Side-chain edits in a minibinder against a cyclic nucleotide-binding domain-containing protein

Target, a cyclic nucleotide-binding domain-containing protein from the Telluria group: MFDEFNRILAPHVVEVHFRKGEYLQRAGVPASVAYWLYRGVARRGMITKDGSDVTMAFSSEGDSCGSHHDLLAAQDGQPAQEFIIAETPVTAIRVEWATMARLREEHSLMREYYLKVSEHSIRRYSQSCLVRSMTSANCRLAAFREQYPGLEQRISQKSLASFLGITPQYMSTLLRQEQERGGD

Starting binder, 93 residues: MSEERKKTLEAIEELEENLEEYIIEKKINPHFLGMILGSRIDLALSKKAAAEFLRELDEILDPENDPEETVEAMKEFLEEVKKEIKKEAEEEE

Structure prediction before any mutation:
């Protein structure tokens, strides 16, 4: 399996590097590439009509990283709705989405991996929707820590606040109150 | 034991049997080893355990590492992953 995967993919991928704050994908341009993150953290989000930054998900080491919605919409010529930004320095491998689509048609191994990665992505999106449905910011923070163990220390409070749907000011208040209660 | 855990154990056993061939002889791109193994670990373990193993895997598979050291570190790593998969499977029963 590993040898066959390497033979299929190696001709079609490139290693890429992003500094903190660089975009892996920009909104407003049709999406065309997907990534596997080897090192670092990426944030997928969007800017709402009122100018708010909303975080949809984080990806880190071992994750595939791409906006499946935007990649599908690009088949119809639609621009990406989401951005993907490096929260830390990122090392990833990049593949053209059209190439992945062809390889999935040609190789059952590629179809199997696409299915599993897609199922995992669906679970992450669904969990994020459930977190955002919670009324308590403390409950949402606890759910984030469960969904993304260890990630809180690797991202900014601003990015965490964006995922939780609260202001950066409230995020700081929430964390201070938690420390005062000893709610480690 | 879940189907994802069984498939992950099978992938680990294949890799253990072929570590020298893949890493030293064929020099398979370490990122591809990481992609396949990493996706299996992520599906087979709790999010917390998977995150810890995936960070360690990244350090082991650094392309600048000596390939023979990578093989030895991978052997130890794969044993620890198998232990954790079996532990979590027992806890769910």
């Amino acid at each position: 399996m590993f040898d066959e995967f390497n033979r299929i993919l190696a001709p079609h991928v490139v290693e890429v590097h992003f500094r903190k704050g660089e975009y892996l994908q920009r909104a407003g341009v049709p999406a065309s590439v997907a990534y596997w993150l080897y090192r670092g953290v990426a944030r997928r989000g969007m800017i709402t009509k009122d100018g708010s930054d909303v975080t949809m998900a984080f990806s880190s080491e071992g994750d595939s990283c791409g906006s499946h919605h935007d990649l599908l919409a690009a088949q119809d010529g639609q621009p990406a709705q989401e951005f993907i930004i490096a929260e830390t320095p990122v090392t990833a491998i990049r593949v053209e989405w059209a190439t992945m689509a062809r390889l999935r048609e040609e190789h059952s191994l590629m179809r199997e991996y696409y299915l599993k990665v897609s199922e995992h992505s669906i679970r992450r999106y669904s969990q994020s929707c459930l977190v955002r449905s919670m009324t308590s910011a403390n409950c949402r923070l606890a759910a984030f820590r469960e969904q993304y163990p260890g990630l809180e220390q690797r991202i900014s409070q601003k990015s965490l606040a964006s995922f939780l749907g609260i202001t950066p000011q409230y995020m700081s208040t929430l964390l201070r109150q938690e420390q005062e209660r000893g709610g480690d | 034991m879940s189907e994802e855990r069984k498939k992950t154990l099978e992938a680990i056993e294949e890799l253990e049997e072929n570590l020298e061939e893949y890493i030293i002889e064929k020099k398979i791109n370490p990122h591809f080893l990481g992609m396949i193994l990493g996706s299996r670990i992520d599906l087979a373990l709790s999010k917390k355990a998977a995150a810890e193993f995936l960070r360690e895997l990244d350090e082991i598979l650094d392309p600048e590492n000596d390939p023979e050291e990578t093989v030895e570190a991978m052997k130890e790593f794969l044993e620890e992953v198998k232990k954790e998969i079996k532990k979590e499977a027992e806890e769910e029963e």

The site included the target's N-terminal stretch (Met1 to Ala10), a strand surface carrying Glu15, Trp36 and Tyr38 with Glu61 to Asp63 nearby, and a helix bearing Tyr113 to His120. The binder met it with three helices. All structures were model-generated and all effects on binding were predicted, with nothing measured. Each step was made on the running best, initially the starting binder.

Step 1 was p.His31Asn in binder helix 2, where the histidine hydrogen-bonded to target Glu15 and lay against Tyr38 and Ile93. The predicted interface was worse than that of the running best. Asn31 could not be placed reliably, so it is only a guess that the shorter side chain fell short of those partners.

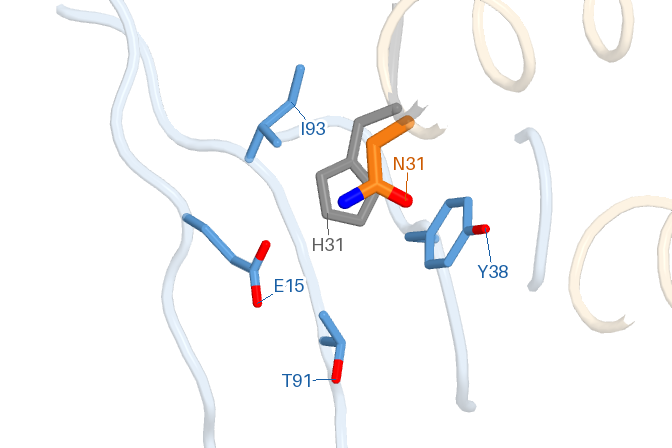
p.His31Asn overlaid on the earlier pose near target Glu15, Tyr38, Thr91 and Ile93, with the old side chain gray, the new orange and target residues blue. Each close-up shows one of several predicted models, with close polar atoms joined by dashes; the description keeps to bonds found in a majority of the models.

Step 2 paired p.Tyr22Thr in helix 1 with p.Ile28Gln in the following loop. The tyrosine touched target Phe2 and Asp3, the isoleucine Asp3 and Asn6. The variant was predicted to engage the target less strongly than the running best. Lost nonpolar contact is plausible, but there was no dependable structure to check.

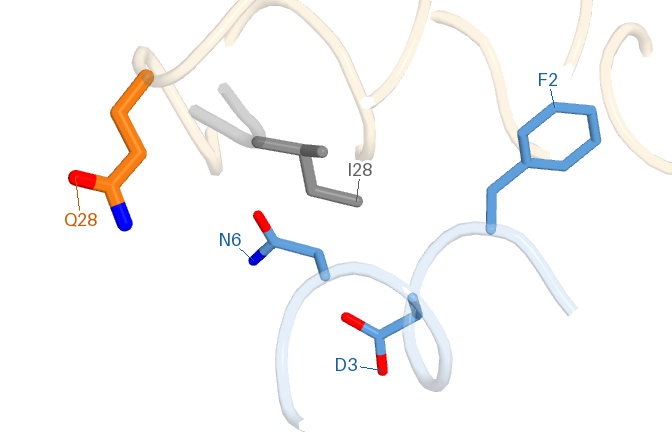
p.Ile28Gln overlaid on the earlier pose, with target Phe2, Asp3 and Asn6.

Step 3, p.Asp42His in helix 2, replaced an aspartate that hydrogen-bonded to target His120 and sat near the similarly negative Asp63. The edit was likely neutral for binding and was not kept. The histidine hydrogen-bonded to target Asp63 and leaned on His120, perhaps an even trade.

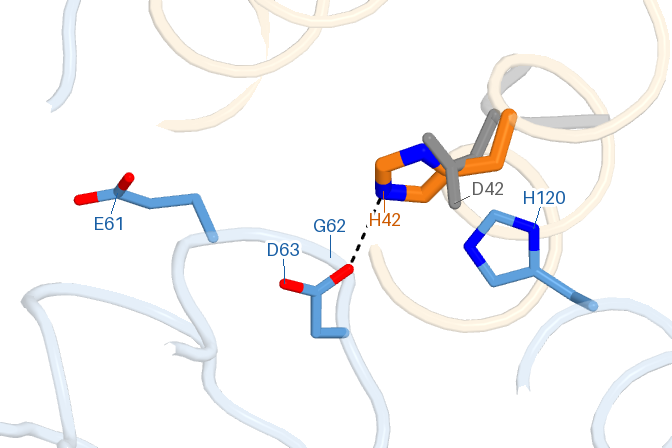
p.Asp42His beside target Glu61, Gly62, Asp63 and His120.

Step 4 was p.Leu15Phe in helix 1, where the leucine rested on target Phe2. The variant was expected to lose affinity. Its pose was uncertain, though a broad, rigid ring may have fitted poorly in a space that held an aliphatic chain.

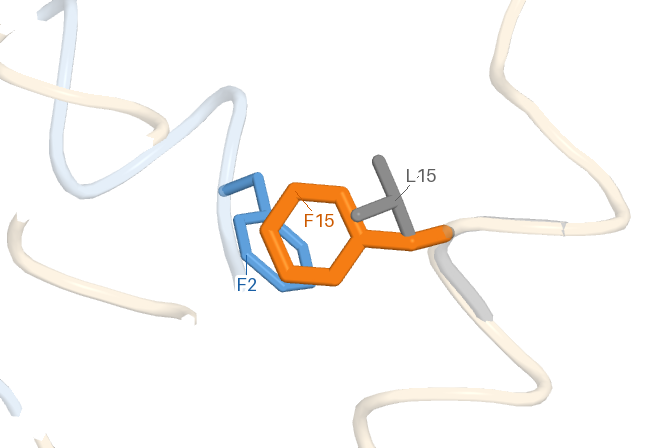
p.Leu15Phe overlaid on the earlier pose, with target Phe2.

Step 5 was p.Asp58Phe in helix 3. The aspartate formed a salt bridge with target Arg39 and a backbone hydrogen bond with Tyr38. The predicted interface was far better, and this became the running best. The ring settled against target Tyr38, Glu61 and Gly62. Glycine leaves its backbone open to a flat side chain, and covering this surface apparently outweighed losing the salt bridge and binder His31's hydrogen bond.

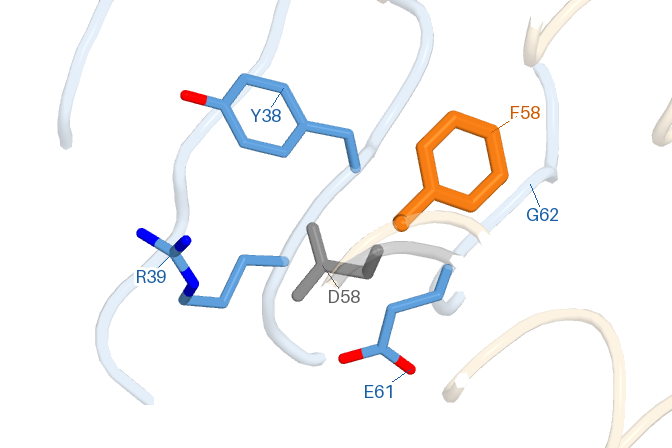
p.Asp58Phe among target Tyr38, Arg39, Glu61 and Gly62.

Step 6, p.Tyr22Gly, concerned the helix 1 ring lying on target Phe2 and Asp3. The variant was modelled as engaging far less strongly than the running best. Glycine held no stable contact, and binder Lys26 lost its salt bridge to target Asp3. The missing ring and glycine's poor helix propensity could both have contributed.

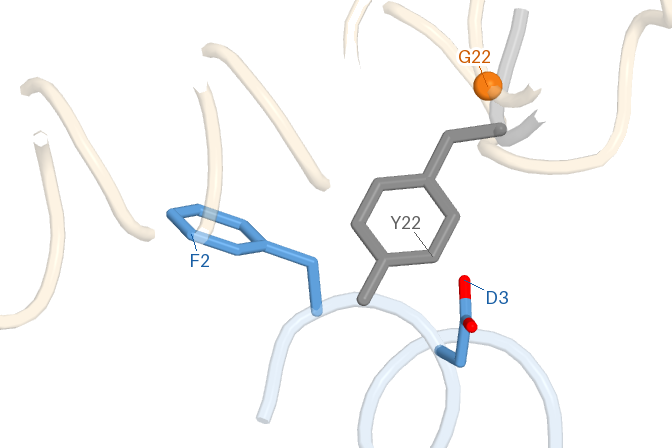
p.Tyr22Gly with target Phe2 and Asp3.

Step 7 combined p.Tyr22Thr, at that same ring, with p.Phe32Tyr in helix 2, where the phenylalanine touched target Asn6, Leu9, Ala10 and Val13. The pair was likely very detrimental to binding. Thr22 made no lasting contact, while Tyr32 exchanged target Leu9 for Ile93. Given step 6, losing binder Tyr22 might have sufficed, so the added hydroxyl at 32 could not be judged.

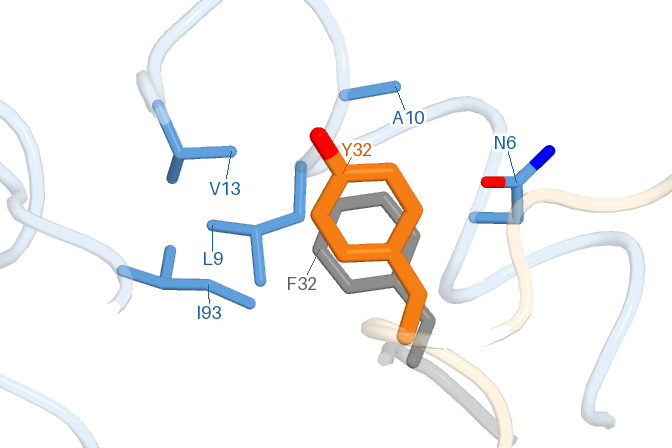
p.Phe32Tyr with target Asn6, Leu9, Ala10, Val13 and Ile93.

Step 8 made p.Leu33Gln in helix 2 and p.Phe58Ile in helix 3. The leucine touched target Phe2, and the phenylalanine covered Tyr38, Glu61 and Gly62. A large loss of affinity was predicted. Gln33 only grazed target Phe2, and Ile58 no longer reached Gly62. A polar amide suits a nonpolar patch poorly and a branched chain cannot lie flat like a ring, so either edit could have been responsible.

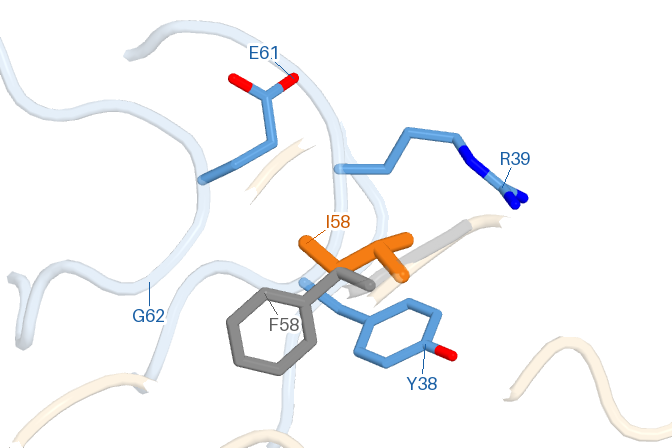
p.Phe58Ile among target Tyr38, Arg39, Glu61 and Gly62.

Step 9 put p.Tyr22Met and p.Lys26His into helix 1. The tyrosine touched target Phe2 and Asp3, and the lysine formed a salt bridge with Asp3. The computed interface was far worse than that of the running best. Met22 still reached target Phe2, but neither new residue held Asp3. Methionine may have been an incomplete substitute for the ring, although the two effects were not separated.

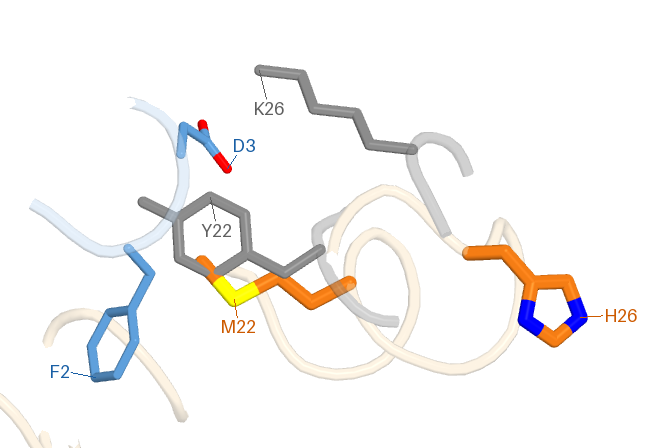
p.Tyr22Met and p.Lys26His with target Phe2 and Asp3.

Step 10 joined p.Lys26Gly, at the lysine paired with target Asp3, to p.Arg55Glu, at a helix 3 arginine near the positive target Arg154. The variant was predicted to engage about as strongly as the running best and was not kept. Neither new residue made steady contact, while binder Lys27 and Asn29 gained backbone hydrogen bonds with target Asn6. Either the salt bridge mattered little, or those bonds and reduced repulsion offset its loss.

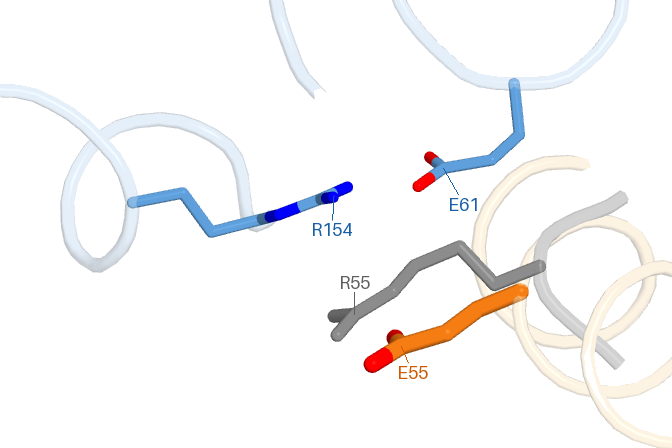
p.Arg55Glu with target Glu61 and Arg154.

Step 11 made p.Leu37Val and p.Ser39Phe in helix 2. The leucine only brushed target Phe2, and the serine scarcely reached target Tyr113. The pair was likely beneficial for binding and was carried forward. Val37 now rested on target Phe2, and Phe39 spread over target Tyr113, Lys116, Val117 and His120. Filling the space beside that helix seemed the likelier cause, but neither edit was tried alone.

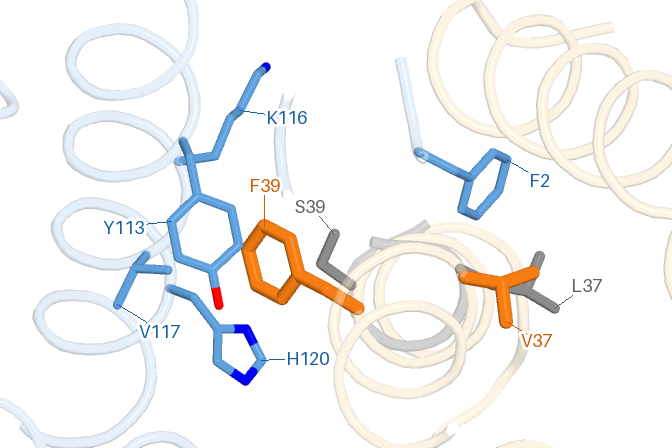
p.Ser39Phe and p.Leu37Val with target Phe2, Tyr113, Lys116, Val117 and His120.

Step 12 was p.Phe32Val, at the ring contacting target Asn6, Leu9, Ala10 and Val13. The variant was expected to gain affinity and became the running best. Valine gave up target Val13 and picked up Phe5. Binder Ile28 also reached target Phe2, and binder Ile36 reached target Tyr113, suggesting that a smaller side chain let its neighbours sit closer.

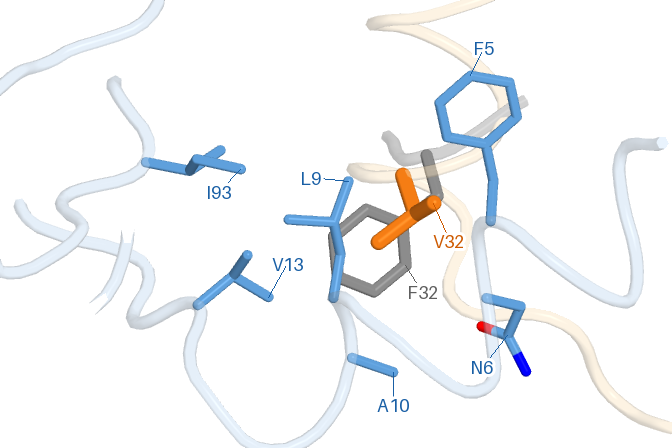
p.Phe32Val with target Phe5, Asn6, Leu9, Ala10, Val13 and Ile93.

Step 13 combined p.Leu15Met with p.Val37Leu, a return to the starting leucine. Both outgoing residues touched target Phe2. The predicted interface was better than that of the running best, and both edits stayed. Both new residues kept that contact, and binder Glu14 gained a hydrogen bond to the backbone of target Phe2. Flexible methionine may have fitted where phenylalanine had not, though its share of the gain was unknown.

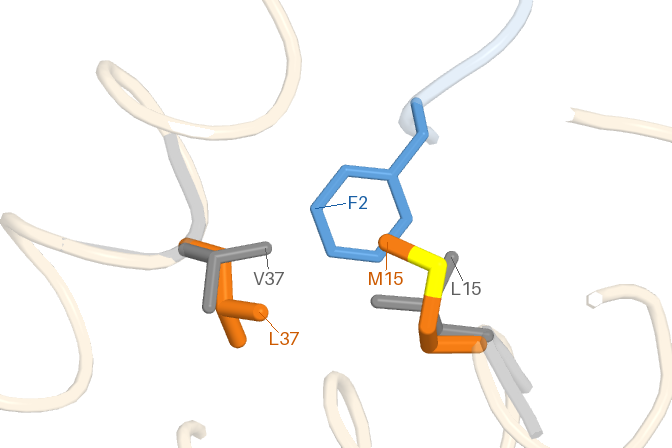
p.Leu15Met and p.Val37Leu around target Phe2.

Step 14 made p.Arg55Leu and p.Phe58Tyr in helix 3. The arginine by then touched target Glu61, still near Arg154, and the phenylalanine covered target Trp36, Tyr38, Glu61 and Gly62. Modelled engagement was about as strong as before, so the running best stood. Leu55 kept target Glu61, and Tyr58 kept all the ring's partners except Trp36. Either aromatic residue seemed acceptable, and removing the positive charge brought no evident benefit.

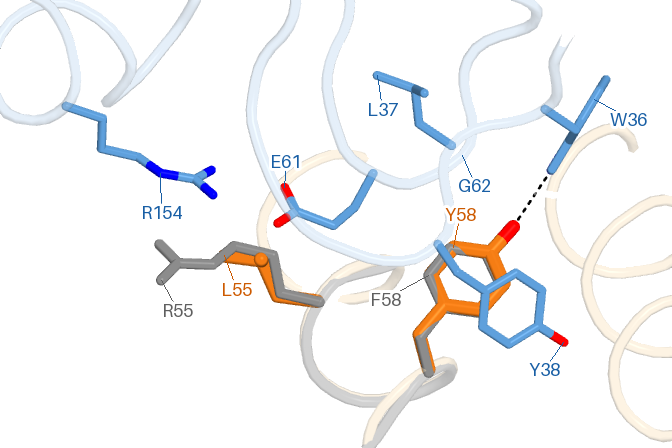
p.Phe58Tyr and p.Arg55Leu with target Trp36, Leu37, Tyr38, Glu61, Gly62 and Arg154.

Step 15 paired p.Lys26Arg, at the salt bridge to target Asp3, with p.Pro30Tyr, at a helix 2 proline that just grazed target Tyr38. The edits were likely neutral for binding and were dropped. Arg26 held no steady contact, and Tyr30 remained marginal. As in step 10, the salt bridge appeared dispensable, although new contacts elsewhere may have compensated.

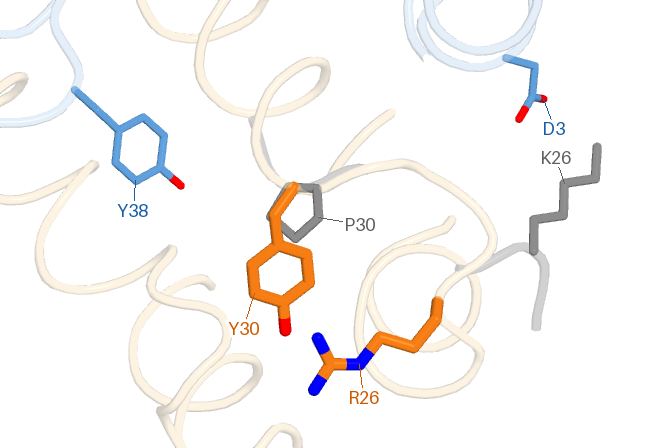
p.Pro30Tyr and p.Lys26Arg with target Asp3 and Tyr38.

Step 16 was p.Leu33Val, at a helix 2 leucine against target Phe2. The variant was expected to roughly keep the affinity of the running best and was not adopted. Valine hardly reached Phe2, much like glutamine in step 8. That earlier drop therefore probably involved glutamine's polarity, the edit at binder position 58, or both.

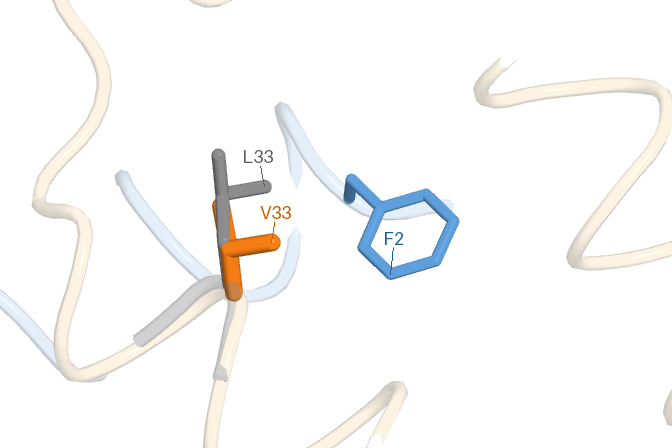
p.Leu33Val beside target Phe2.

Step 17 combined p.Asp42Gln with p.Phe58Tyr. The aspartate hydrogen-bonded to target His120 near Asp63, and the phenylalanine lay on target Trp36, Tyr38, Glu61 and Gly62. The predicted interface was about equal to that of the running best, which stayed. Gln42 bonded to target Asp63 instead, and Tyr58 again lacked only the Trp36 contact. Swapping hydrogen-bond partners once more looked like an even exchange.

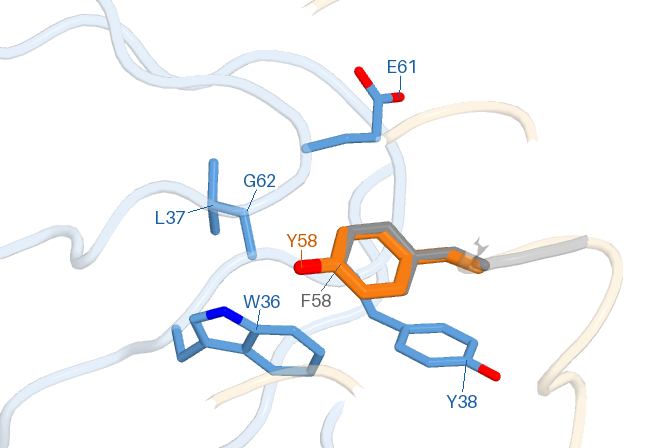
p.Phe58Tyr with target Trp36, Leu37, Tyr38, Glu61 and Gly62.

The best design overall came from step 13 and differed from the start by p.Leu15Met, p.Phe32Val, p.Ser39Phe and p.Asp58Phe. Its interface was modelled with confidence and predicted to be far better than the starting one.

Its sequence: MSEERKKTLEAIEEMEENLEEYIIEKKINPHVLGMILGFRIDLALSKKAAAEFLRELFEILDPENDPEETVEAMKEFLEEVKKEIKKEAEEEE

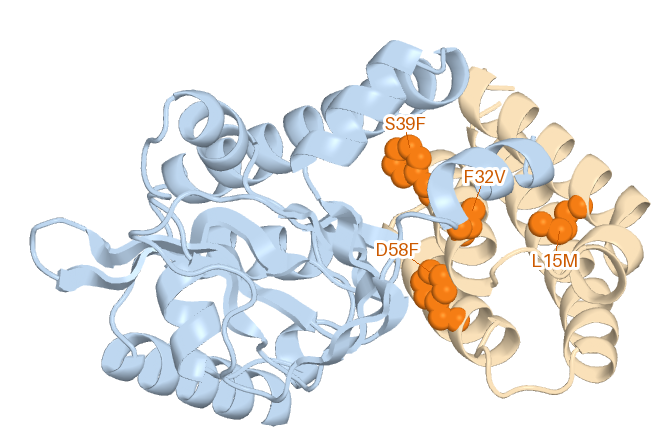
The final complex, with the target pale blue, the binder pale orange and side chains differing from the start as orange spheres.

The predictions favored nonpolar side chains sized to each patch. The clearest cases were an aromatic ring at binder position 58, over target Tyr38, Glu61 and Gly62, and a small valine at 32, against target Phe5 and Leu9. Phenylalanine at 39, facing the target's Tyr113 to His120 helix, and methionine at 15 were favored too, though only within paired edits. Around target Phe2 the preferred binder kept Tyr22 and aliphatic residues at 33, 36 and 37, and it kept His31 beside target Glu15.

The predictions argued against removing the ring at binder position 22, and against phenylalanine at 15 or asparagine at 31. Glutamine at 28 or 33 and isoleucine at 58 were suspect, but appeared only in pairs. Relieving like-charge contacts at 42 and 55 brought no clear predicted gain, so fit seemed to matter more here than charge matching.